Recognition of a spirochaete glutaredoxin by an antibody Fv

The target is a glutaredoxin from Spirochaetota, possibly one domain of a larger protein.

Target sequence: MNFADLPFERKIGQKSDRNIVVYALSTCGFCKKAMSFLDEEGFSYSYIHVDKIPLETKNELKKELKEKFNENVAFPFAIFDDQEHLVGFIRPDWERTLGLEKR

Starting heavy and light variable domains: VH: EVQLVESGGGLVQPGGSLRLSCAASGFTFNSRTFHWVRQSPGKGLEWVARINPVTFIIRYADSVKGRFTISADTSKNTAYLQMNSLRAEDTAIYYCSRPRGWILGDLDYWGQGTLVTVSS VL: DIQMTQSPILLSASVGDRVTITCRASQDIRRRLAWYQQRTNGSPRLLIYSATNLQSGVPSRFSGSRSGTDFTLTISSLQPEDIADYYCQQEYSSPYTFGAGTKVEIK

This is the structural model for those sequences.
């Protein structure tokens, strides 16, 4: 399996202090909402539509995500600074993870 | 067979600069992230930096942030560590290493290391 | 930063002994713990990944275990070639910190 050919895309925003990677499906409403949220808040991030890559590649990627985070893979699957992850788009959780909560 | 070969170490004065290279062979260069890890008698093993050449994500240890730059050249199958504003505490053997997976970070291959000595 | 507290610093044992090295993470790192062996003048070598999985080519006398944030490397019957330094590393989040190391020697 050659991950070097994966069609990752980069979105550049004003806030590049976080490293954000989003694994998504191109037809997923929550994936679109999550990435729209990142766009609105001005974050830079990388993303990939895993439904656009070969099935074998998608399956290997899901195996690695499951092993790393001990989590069944569902989309969007977002990784923050290689340590935190979120599954699905639940706006308060994303705001908390990104330090956007009012305090 | 996977091989990682570091080069570019040497003796430099404090405030000086040095560029390390890590030549990779035996695997698809962009199929993994690349790490630099250093080892010194005073601090043991210390992770320094990582580059993902596909997602464009780079990470640094706080101790080197702003002074060191990690990069990669896929046409040469080589990763680099540019070290600027060197300090005595940067004296170490510098290893490059490759993780076991794309996302998984267990470092399954290590080079032989290259010695960097920062001394007046 | 996640601190990895490794003990003992020095372990002296006889050939055939069961040897245990421990590593404690300062926070939950799930199973993202690796064990490395480094022989004199050598580079680190991966022994155990994901806390408990034996790397290919590593003798079966090596094993790893996890209880919460406490991790253990066990050598079931120490051999002369196991004289080395041993390190744990968390690969959960950057910076990917190492334990201070354990020197294993034969009496």
């Amino acid at each position: 399996m050659n991950f070097a050919d994966l069609p990752f895309e980069r979105k550049i925003g004003q806030k590049s202090d976080r490293n954000i990677v989003v694994y998504a499906l191109s037809t997923c409403g929550f994936c679109k909402k999550a990435m729209s949220f990142l766009d609105e808040e001005g974050f830079s991030y990388s993303y990939i539509h895993v439904d656009k890559i070969p099935l074998e590649t998608k399956n290997e990627l899901k195996k690695e995500l499951k092993e790393k985070f001990n989590e069944n893979v569902a989309f969007p699957f977002a990784i923050f600074d290689d340590q935190e992850h979120l599954v699905g788009f639940i706006r308060p959780d994303w705001e908390r993870t990104l330090g956007l909560e009012k305090r | 067979e996977v091989q990682l070969v570091e080069s570019g170490g040497g003796l430099v004065q404090p405030g000086g600069s040095l560029r390390l290279s890590c030549a990779a062979s035996g695997f698809t260069f962009n199929s993994r992230t690349f790490h630099w890890v250093r080892q010194s008698p005073g601090k043991g093993l210390e992770w320094v930096a990582r580059i993902n050449p596909v997602t464009f994500i780079i990470r640094y240890a706080d101790s080197v942030k702003g002074r060191f730059t990690i990069s990669a050249d896929t046409s040469k199958n080589t990763a680099y560590l540019q070290m600027n504003s060197l300090r005595a505490e940067d004296t170490a053997i510098y290893y490059c290493s490759r993780p076991r997976g794309w996302i998984l970070g267990d470092l399954d291959y290590w080079g032989q290391g290259t010695l960097v000595t920062v001394s007046s | 930063d996640i601190q990895m507290t490794q003990s003992p610093i020095l372990l002296s044992a006889s050939v055939g002994d069961r040897v245990t090295i421990t590593c404690r993470a300062s926070q939950d790192i799930r199973r993202r713990l690796a064990w490395y062996q480094q022989r004199t003048n050598g580079s680190p070598r991966l022994l155990i990944y994901s806390a408990t999985n034996l790397q290919s080519g590593v003798p079966s006398r090596f094993s790893g275990s996890r209880s919460g944030t406490d991790f253990t490397l066990t050598i079931s019957s120490l051999q002369p070639e196991d004289i080395a330094d041993y390190y744990c590393q968390q690969e959960y989040s950057s910076p990917y910190t190492f334990g201070a190391g354990t020197k294993v020697e034969i009496k």

Numbering is sequential along each chain, not by an antibody convention. The site joins the target's N-terminal stretch, including F3 and F8, to a helix bearing L61, E64, L65, E67 and K68, and to loops bearing N19, D81 and D82. The structures and every effect on binding described here come from computer prediction, not measurement. Each mutant is compared with the reference, the best design so far, which is initially the starting Fv.

The first mutant is heavy I57Q/I103R with light S94I. Heavy I57 rests against target N19, heavy I103 lies along target E64, L65 and K68, and light S94 has no lasting contact. The modelled interface deteriorates sharply. No reliable binding orientation emerges, perhaps because a charged arginine suits the partly nonpolar helix face poorly.

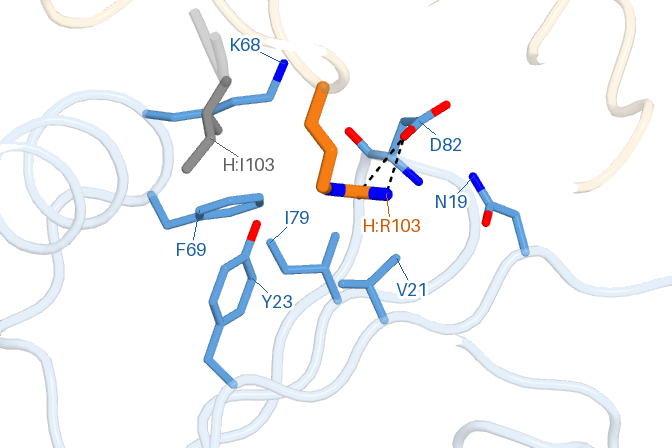
Heavy I103R near target Y23, K68 and F69, with the old side chain gray, the new one orange and target residues blue. Each close-up shows one of several predicted models, with close polar atoms joined by dashes; some don't hold up in repeat predictions, and the text doesn't count them.

In heavy N30K/N52V, the outgoing N30 touches target A4, while N52 makes no consistent contact. The modelled interface improves, and this mutant becomes the reference. Heavy K30 meets target D5, where opposite charges may help, and heavy V52 stays out of contact. Heavy S31 gains a hydrogen bond to the target L6 backbone, and heavy W102 trades target F8 for T57 and E60. Neither edit can be credited alone.

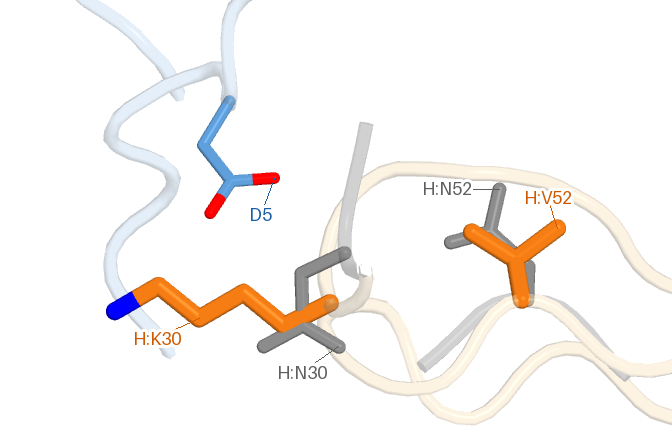
Heavy N30K/N52V with target D5, the old binder laid onto the new pose.

Light R32Y/Y92L replaces an arginine that forms a salt bridge with target E67 and a tyrosine that grazes target K68. The result is a large deterioration of the modelled interface. The Fv cannot be placed with confidence, plausibly because tyrosine cannot supply the charge pairing with target E67.

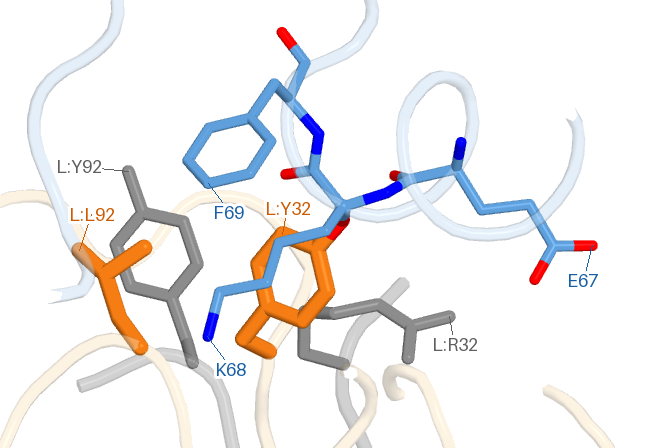
Light R32Y/Y92L beside target E67, K68 and F69.

Heavy I57H/R98Y alters the isoleucine against target N19 and an arginine with no regular partner. Here the modelled interface deteriorates. Heavy H57 hydrogen-bonds to the backbone of target D17 and N19, and heavy Y98 brushes target F3. However, heavy T55 leaves target F8 and V21, and heavy R59 loses its salt bridge to target D82. The added polar contacts may not repay the lost nonpolar ones.

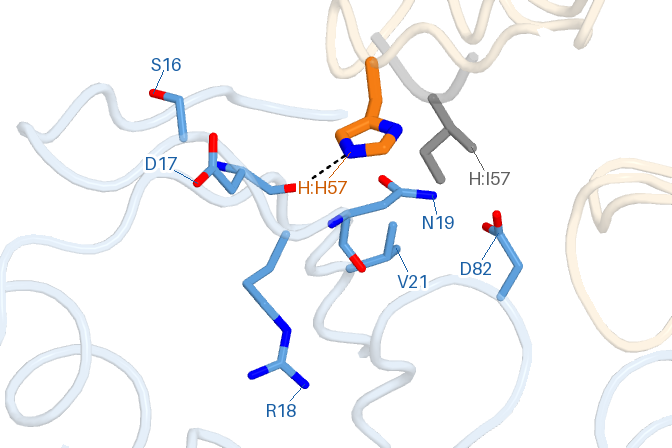
Heavy I57H with target D17, R18 and N19.

Heavy I103R is next combined with light S50Q/S94R. Heavy I103 sits against target L61, E64, L65 and K68, light S50 hydrogen-bonds to target E67, and light S94 skims target Q83. The modelled interface deteriorates severely, leaving no dependable pose. The recurrence of heavy I103R suggests that charge is unwelcome beside the target leucines, although the light edits may contribute.

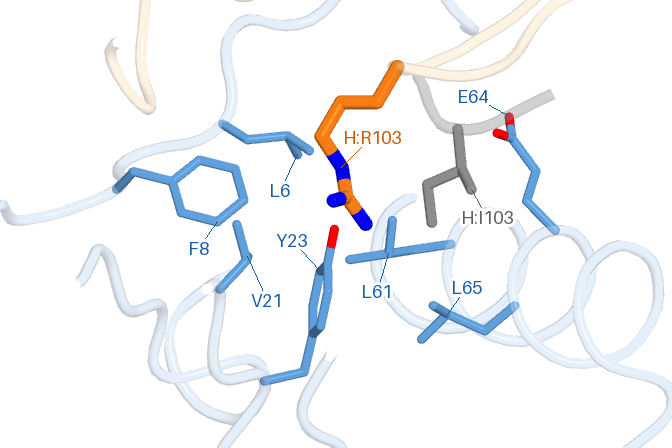
Heavy I103R among target L61, E64 and L65, the mutant laid onto the earlier pose.

Heavy I57F/R100A exchanges the contact with target N19 and an arginine that has no stable partner in this reference. A steep deterioration of the modelled interface follows, and the placement is uncertain. The contacts offer no clear explanation, though ring bulk or a change in loop shape could matter.

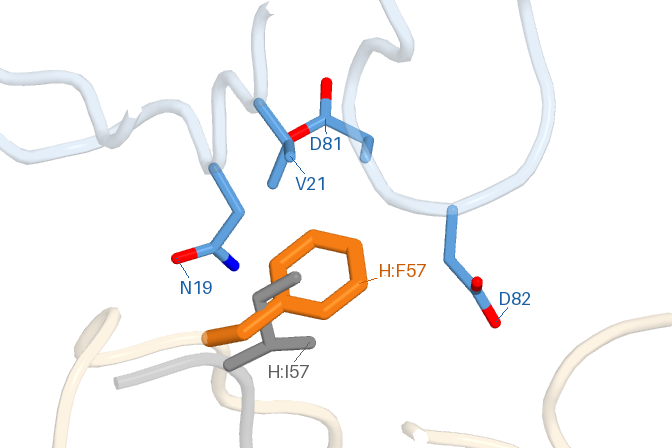
Heavy I57F near target N19, V21, D81 and D82.

Of the residues edited in heavy F29L/R100V with light S50N, only the serine has a steady contact, its hydrogen bond to target E67. The modelled interface deteriorates greatly. Light N50 bonds to the backbone of target E67, heavy V100 just reaches target F3, and heavy L29 remains unengaged. Heavy S31 loses its bond to target L6, but these small shifts hardly explain so large an effect.

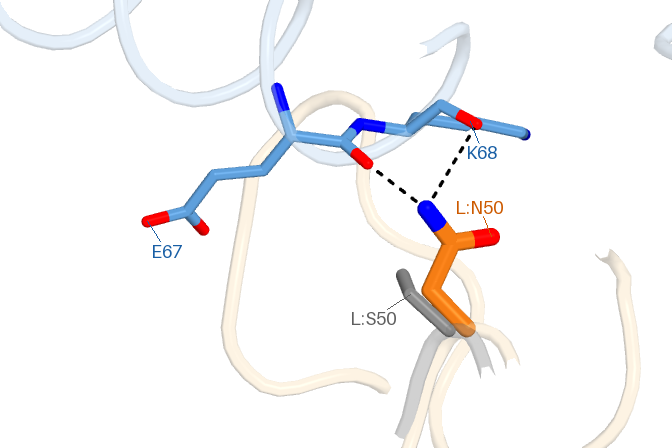
Light S50N with target E67 and K68, the old binder laid onto the new pose.

Heavy I103V/L104S changes neighbours that together cover target L61, E64, L65, E67 and K68, each also bonding to target E64 through its backbone. With this pair the modelled interface deteriorates drastically, and no trustworthy arrangement is found. Both replacements are smaller and serine is polar, so the loop probably covers too little of the helix.

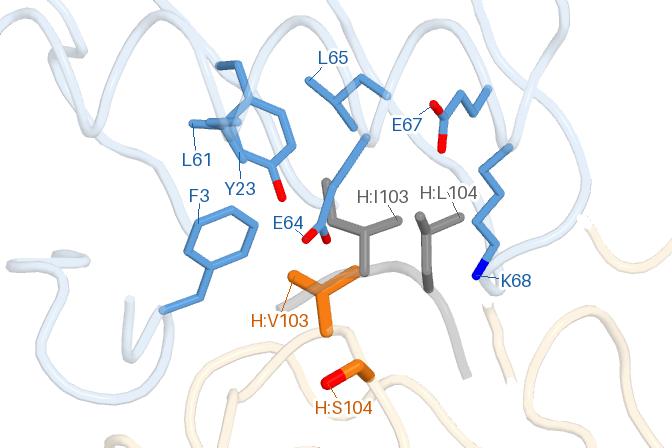
Heavy I103V/L104S against target L61, E64, L65, E67 and K68.

The next mutant is heavy W102I with light Y92L. The tryptophan touches target L6, T57, E60, L61 and E64 and hydrogen-bonds to the target A4 backbone, while the tyrosine only grazes target K68. The modelled interface improves greatly, and both edits pass into the reference. Heavy I102 nestles against target F3, E60 and L61, keeping the backbone bond to target E64. Light L92 remains marginal, and light R30 gains a bond to the target K68 backbone. A compact aliphatic group may fit between target F3 and L61 better than an indole, though the edit is not isolated. Tolerance of light Y92L here also points toward light R32Y as the earlier liability.

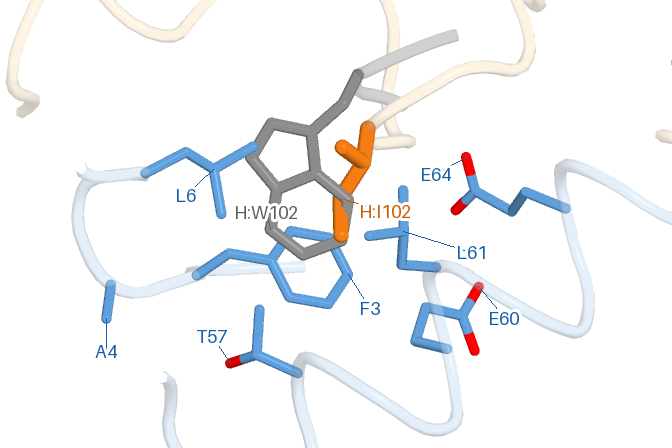
Heavy W102I with target F3, A4, L6, E60, L61 and E64.

In heavy T28I/R100Y with light R30G, the threonine touches target D5, and heavy R100 brushes target M1 and F3. Light R30 bonds to the target K68 backbone and leans on target N70. The modelled interface deteriorates markedly and yields no settled pose. Glycine cannot reproduce the reach of light R30, which is one possible cause.

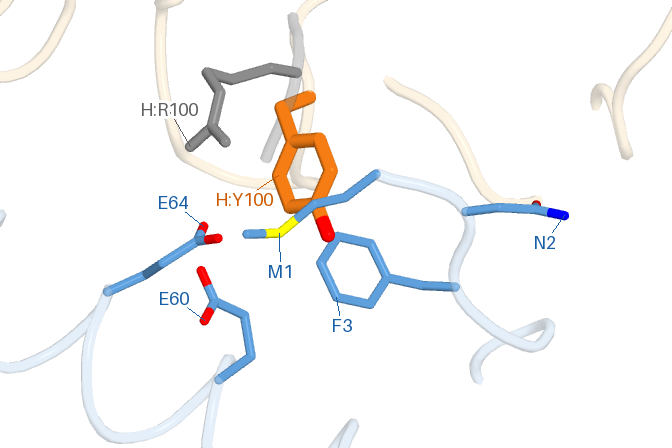
Heavy R100Y near target M1, F3 and E64, the mutant laid onto the earlier pose.

Heavy F56G/R100K accompanies light R32Q. Heavy F56 lies against target R10 and bonds through its backbone to target N19, heavy R100 is peripheral, and light R32 pairs with target E67. The deterioration of the modelled interface is large, with no convincing orientation. Removing the ring and neutralizing the salt bridge are both likely costs.

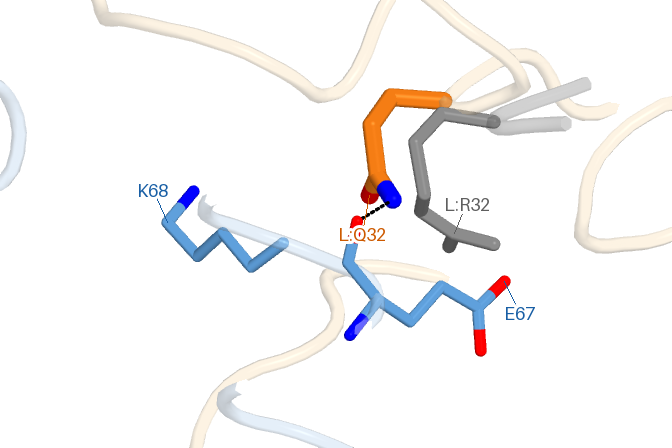
Light R32Q beside target E67 and K68.

Heavy S31A with light E91D edits a serine bonded to the target L6 backbone and a glutamate that holds target K68 by a salt bridge and a backbone hydrogen bond. The modelled interface deteriorates. Heavy A31 only skims target A4, D5 and L6, and light D91 scarcely reaches target K68. Alanine lacks the hydroxyl, and aspartate appears too short despite retaining the charge.

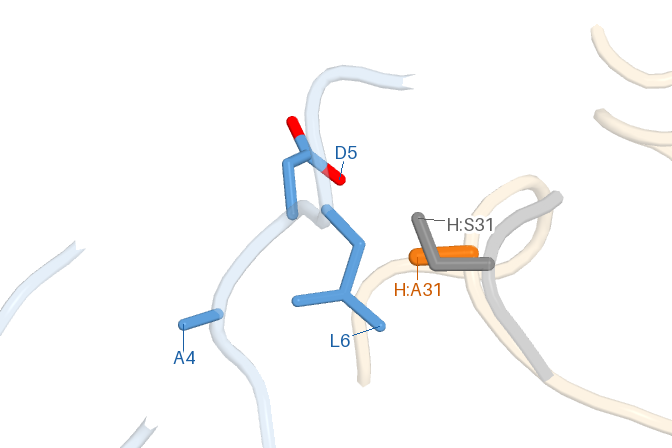
Heavy S31A with target A4, D5 and L6.

Heavy T28G/I102L/I103E replaces the threonine on target D5 and the isoleucines spanning target F3, L61, L65 and their neighbours. The modelled interface deteriorates so heavily that the pose becomes unreliable. Heavy E103 would bring negative charge near the leucines and acidic E64 of the target, a probable mismatch that leaves the effect of heavy I102L unknown.

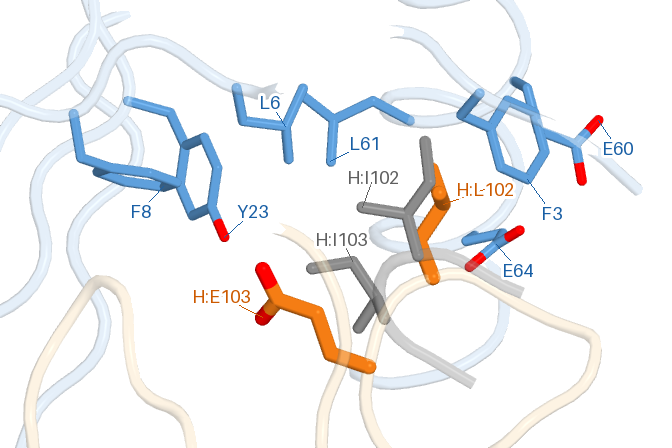
Heavy I102L/I103E near target F3, L61 and E64, the mutant laid onto the earlier pose.

Light R30M/R31K changes the arginine engaging target K68 and N70 and another that lightly touches target E67. Substantial deterioration of the modelled interface results. Light M30 rests on target F69 without the hydrogen bond, and light K31 has no steady partner. Heavy T28 and S31 release target D5 and L6, although heavy R100 gains a salt bridge to target E67. The arginines may help orient the whole Fv.

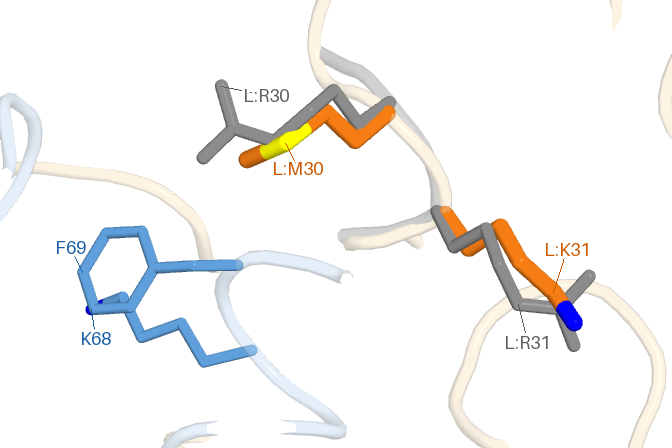
Light R30M/R31K with target K68 and F69, the old binder laid onto the new pose.

In heavy F29Y/R32I/R50K, F29 has no regular contact and R32 bonds to the target M1 backbone. Heavy R50 pairs with target D82 but also lies near the like charge of target K68. The modelled interface improves, making this the reference. Heavy Y29 reaches target N2, heavy I32 grazes target L6, and heavy K50 keeps the salt bridge without the close approach to target K68. Eased repulsion and the tyrosine contact may both help. Heavy T28 and S31 again release target D5 and L6, so those contacts seem dispensable.

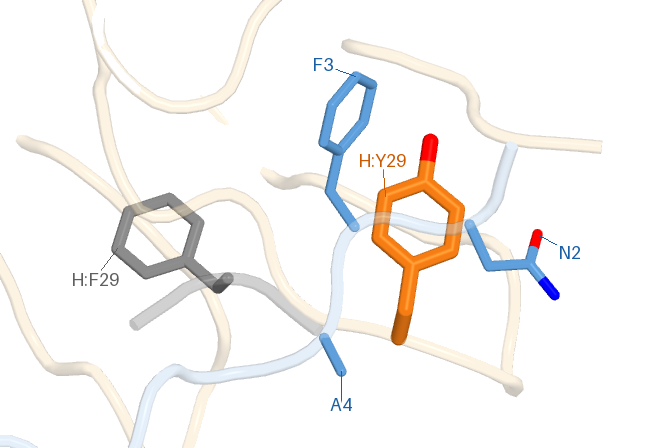
Heavy F29Y with target N2, F3 and A4, the old binder laid onto the new pose.

Heavy I57Y/G101S/I102Q acts on an isoleucine now against target D82, a glycine just touching target E64, and the isoleucine on target F3 and L61. This time the modelled interface deteriorates. Heavy Y57 spreads over target N19, D81 and D82, and heavy S101 hydrogen-bonds to target E64. Heavy Q102 touches target F3 and L6 but leaves L61, and the backbone bonds from heavy positions 102 and 104 to target E64 disappear. A polar side chain probably seats this loop less well.

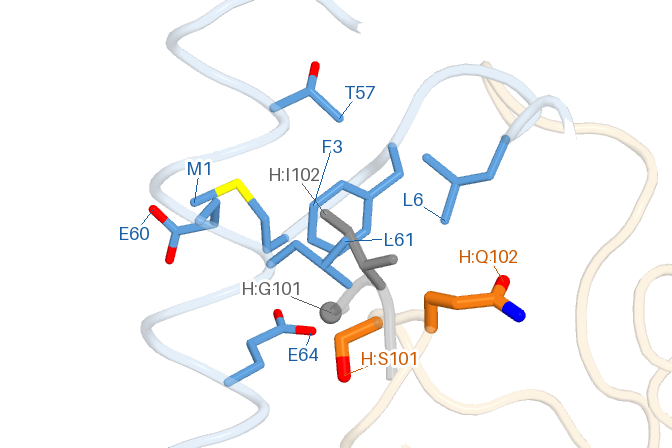
Heavy I102Q/G101S with target F3, L6, L61 and E64.

The best design overall carries heavy F29Y/N30K/R32I/R50K/N52V/W102I and light Y92L. Its modelled interface is confidently predicted and greatly improved over the start.

Best design: VH: EVQLVESGGGLVQPGGSLRLSCAASGFTYKSITFHWVRQSPGKGLEWVAKIVPVTFIIRYADSVKGRFTISADTSKNTAYLQMNSLRAEDTAIYYCSRPRGIILGDLDYWGQGTLVTVSS VL: DIQMTQSPILLSASVGDRVTITCRASQDIRRRLAWYQQRTNGSPRLLIYSATNLQSGVPSRFSGSRSGTDFTLTISSLQPEDIADYYCQQELSSPYTFGAGTKVEIK

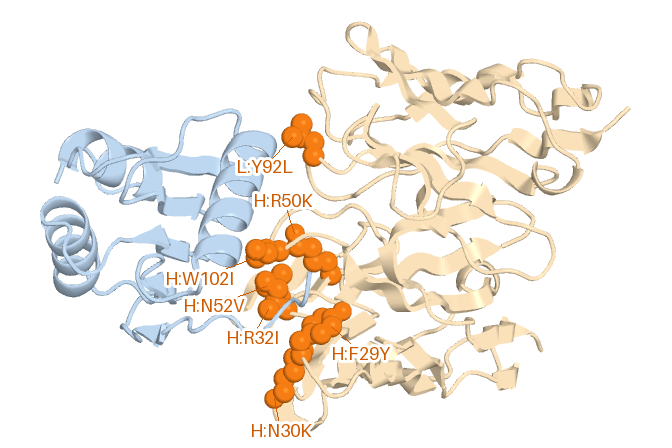
The whole final complex, target pale blue and binder pale orange, with side chains that differ from the start as orange spheres.

For this target, the predictions favor aliphatic side chains at heavy 102 to 104, covering target F3, L61, L65 and adjacent helix residues while their backbone bonds to target E64. They favor arginines at light 30 to 32 and serine at light 50, engaging target E67, the K68 backbone and N70, and they lean toward glutamate over aspartate at light 91. On the other flank, heavy V54, T55 and F56 cover target F8, V21 and R10, heavy K50 supplies a positive charge for target D82, and heavy Y29 meets target N2.

The predictions disfavor mutants that put charged or polar groups in the heavy 102 to 104 segment, neutralize light R30 or R32, or replace heavy I57 or R100, although the role of heavy R100 remains unexplained. Since every mutant combines edits, these preferences are inferences, but they suggest keeping the nonpolar core and its flanking charge pairs ahead of adding hydrogen bonds.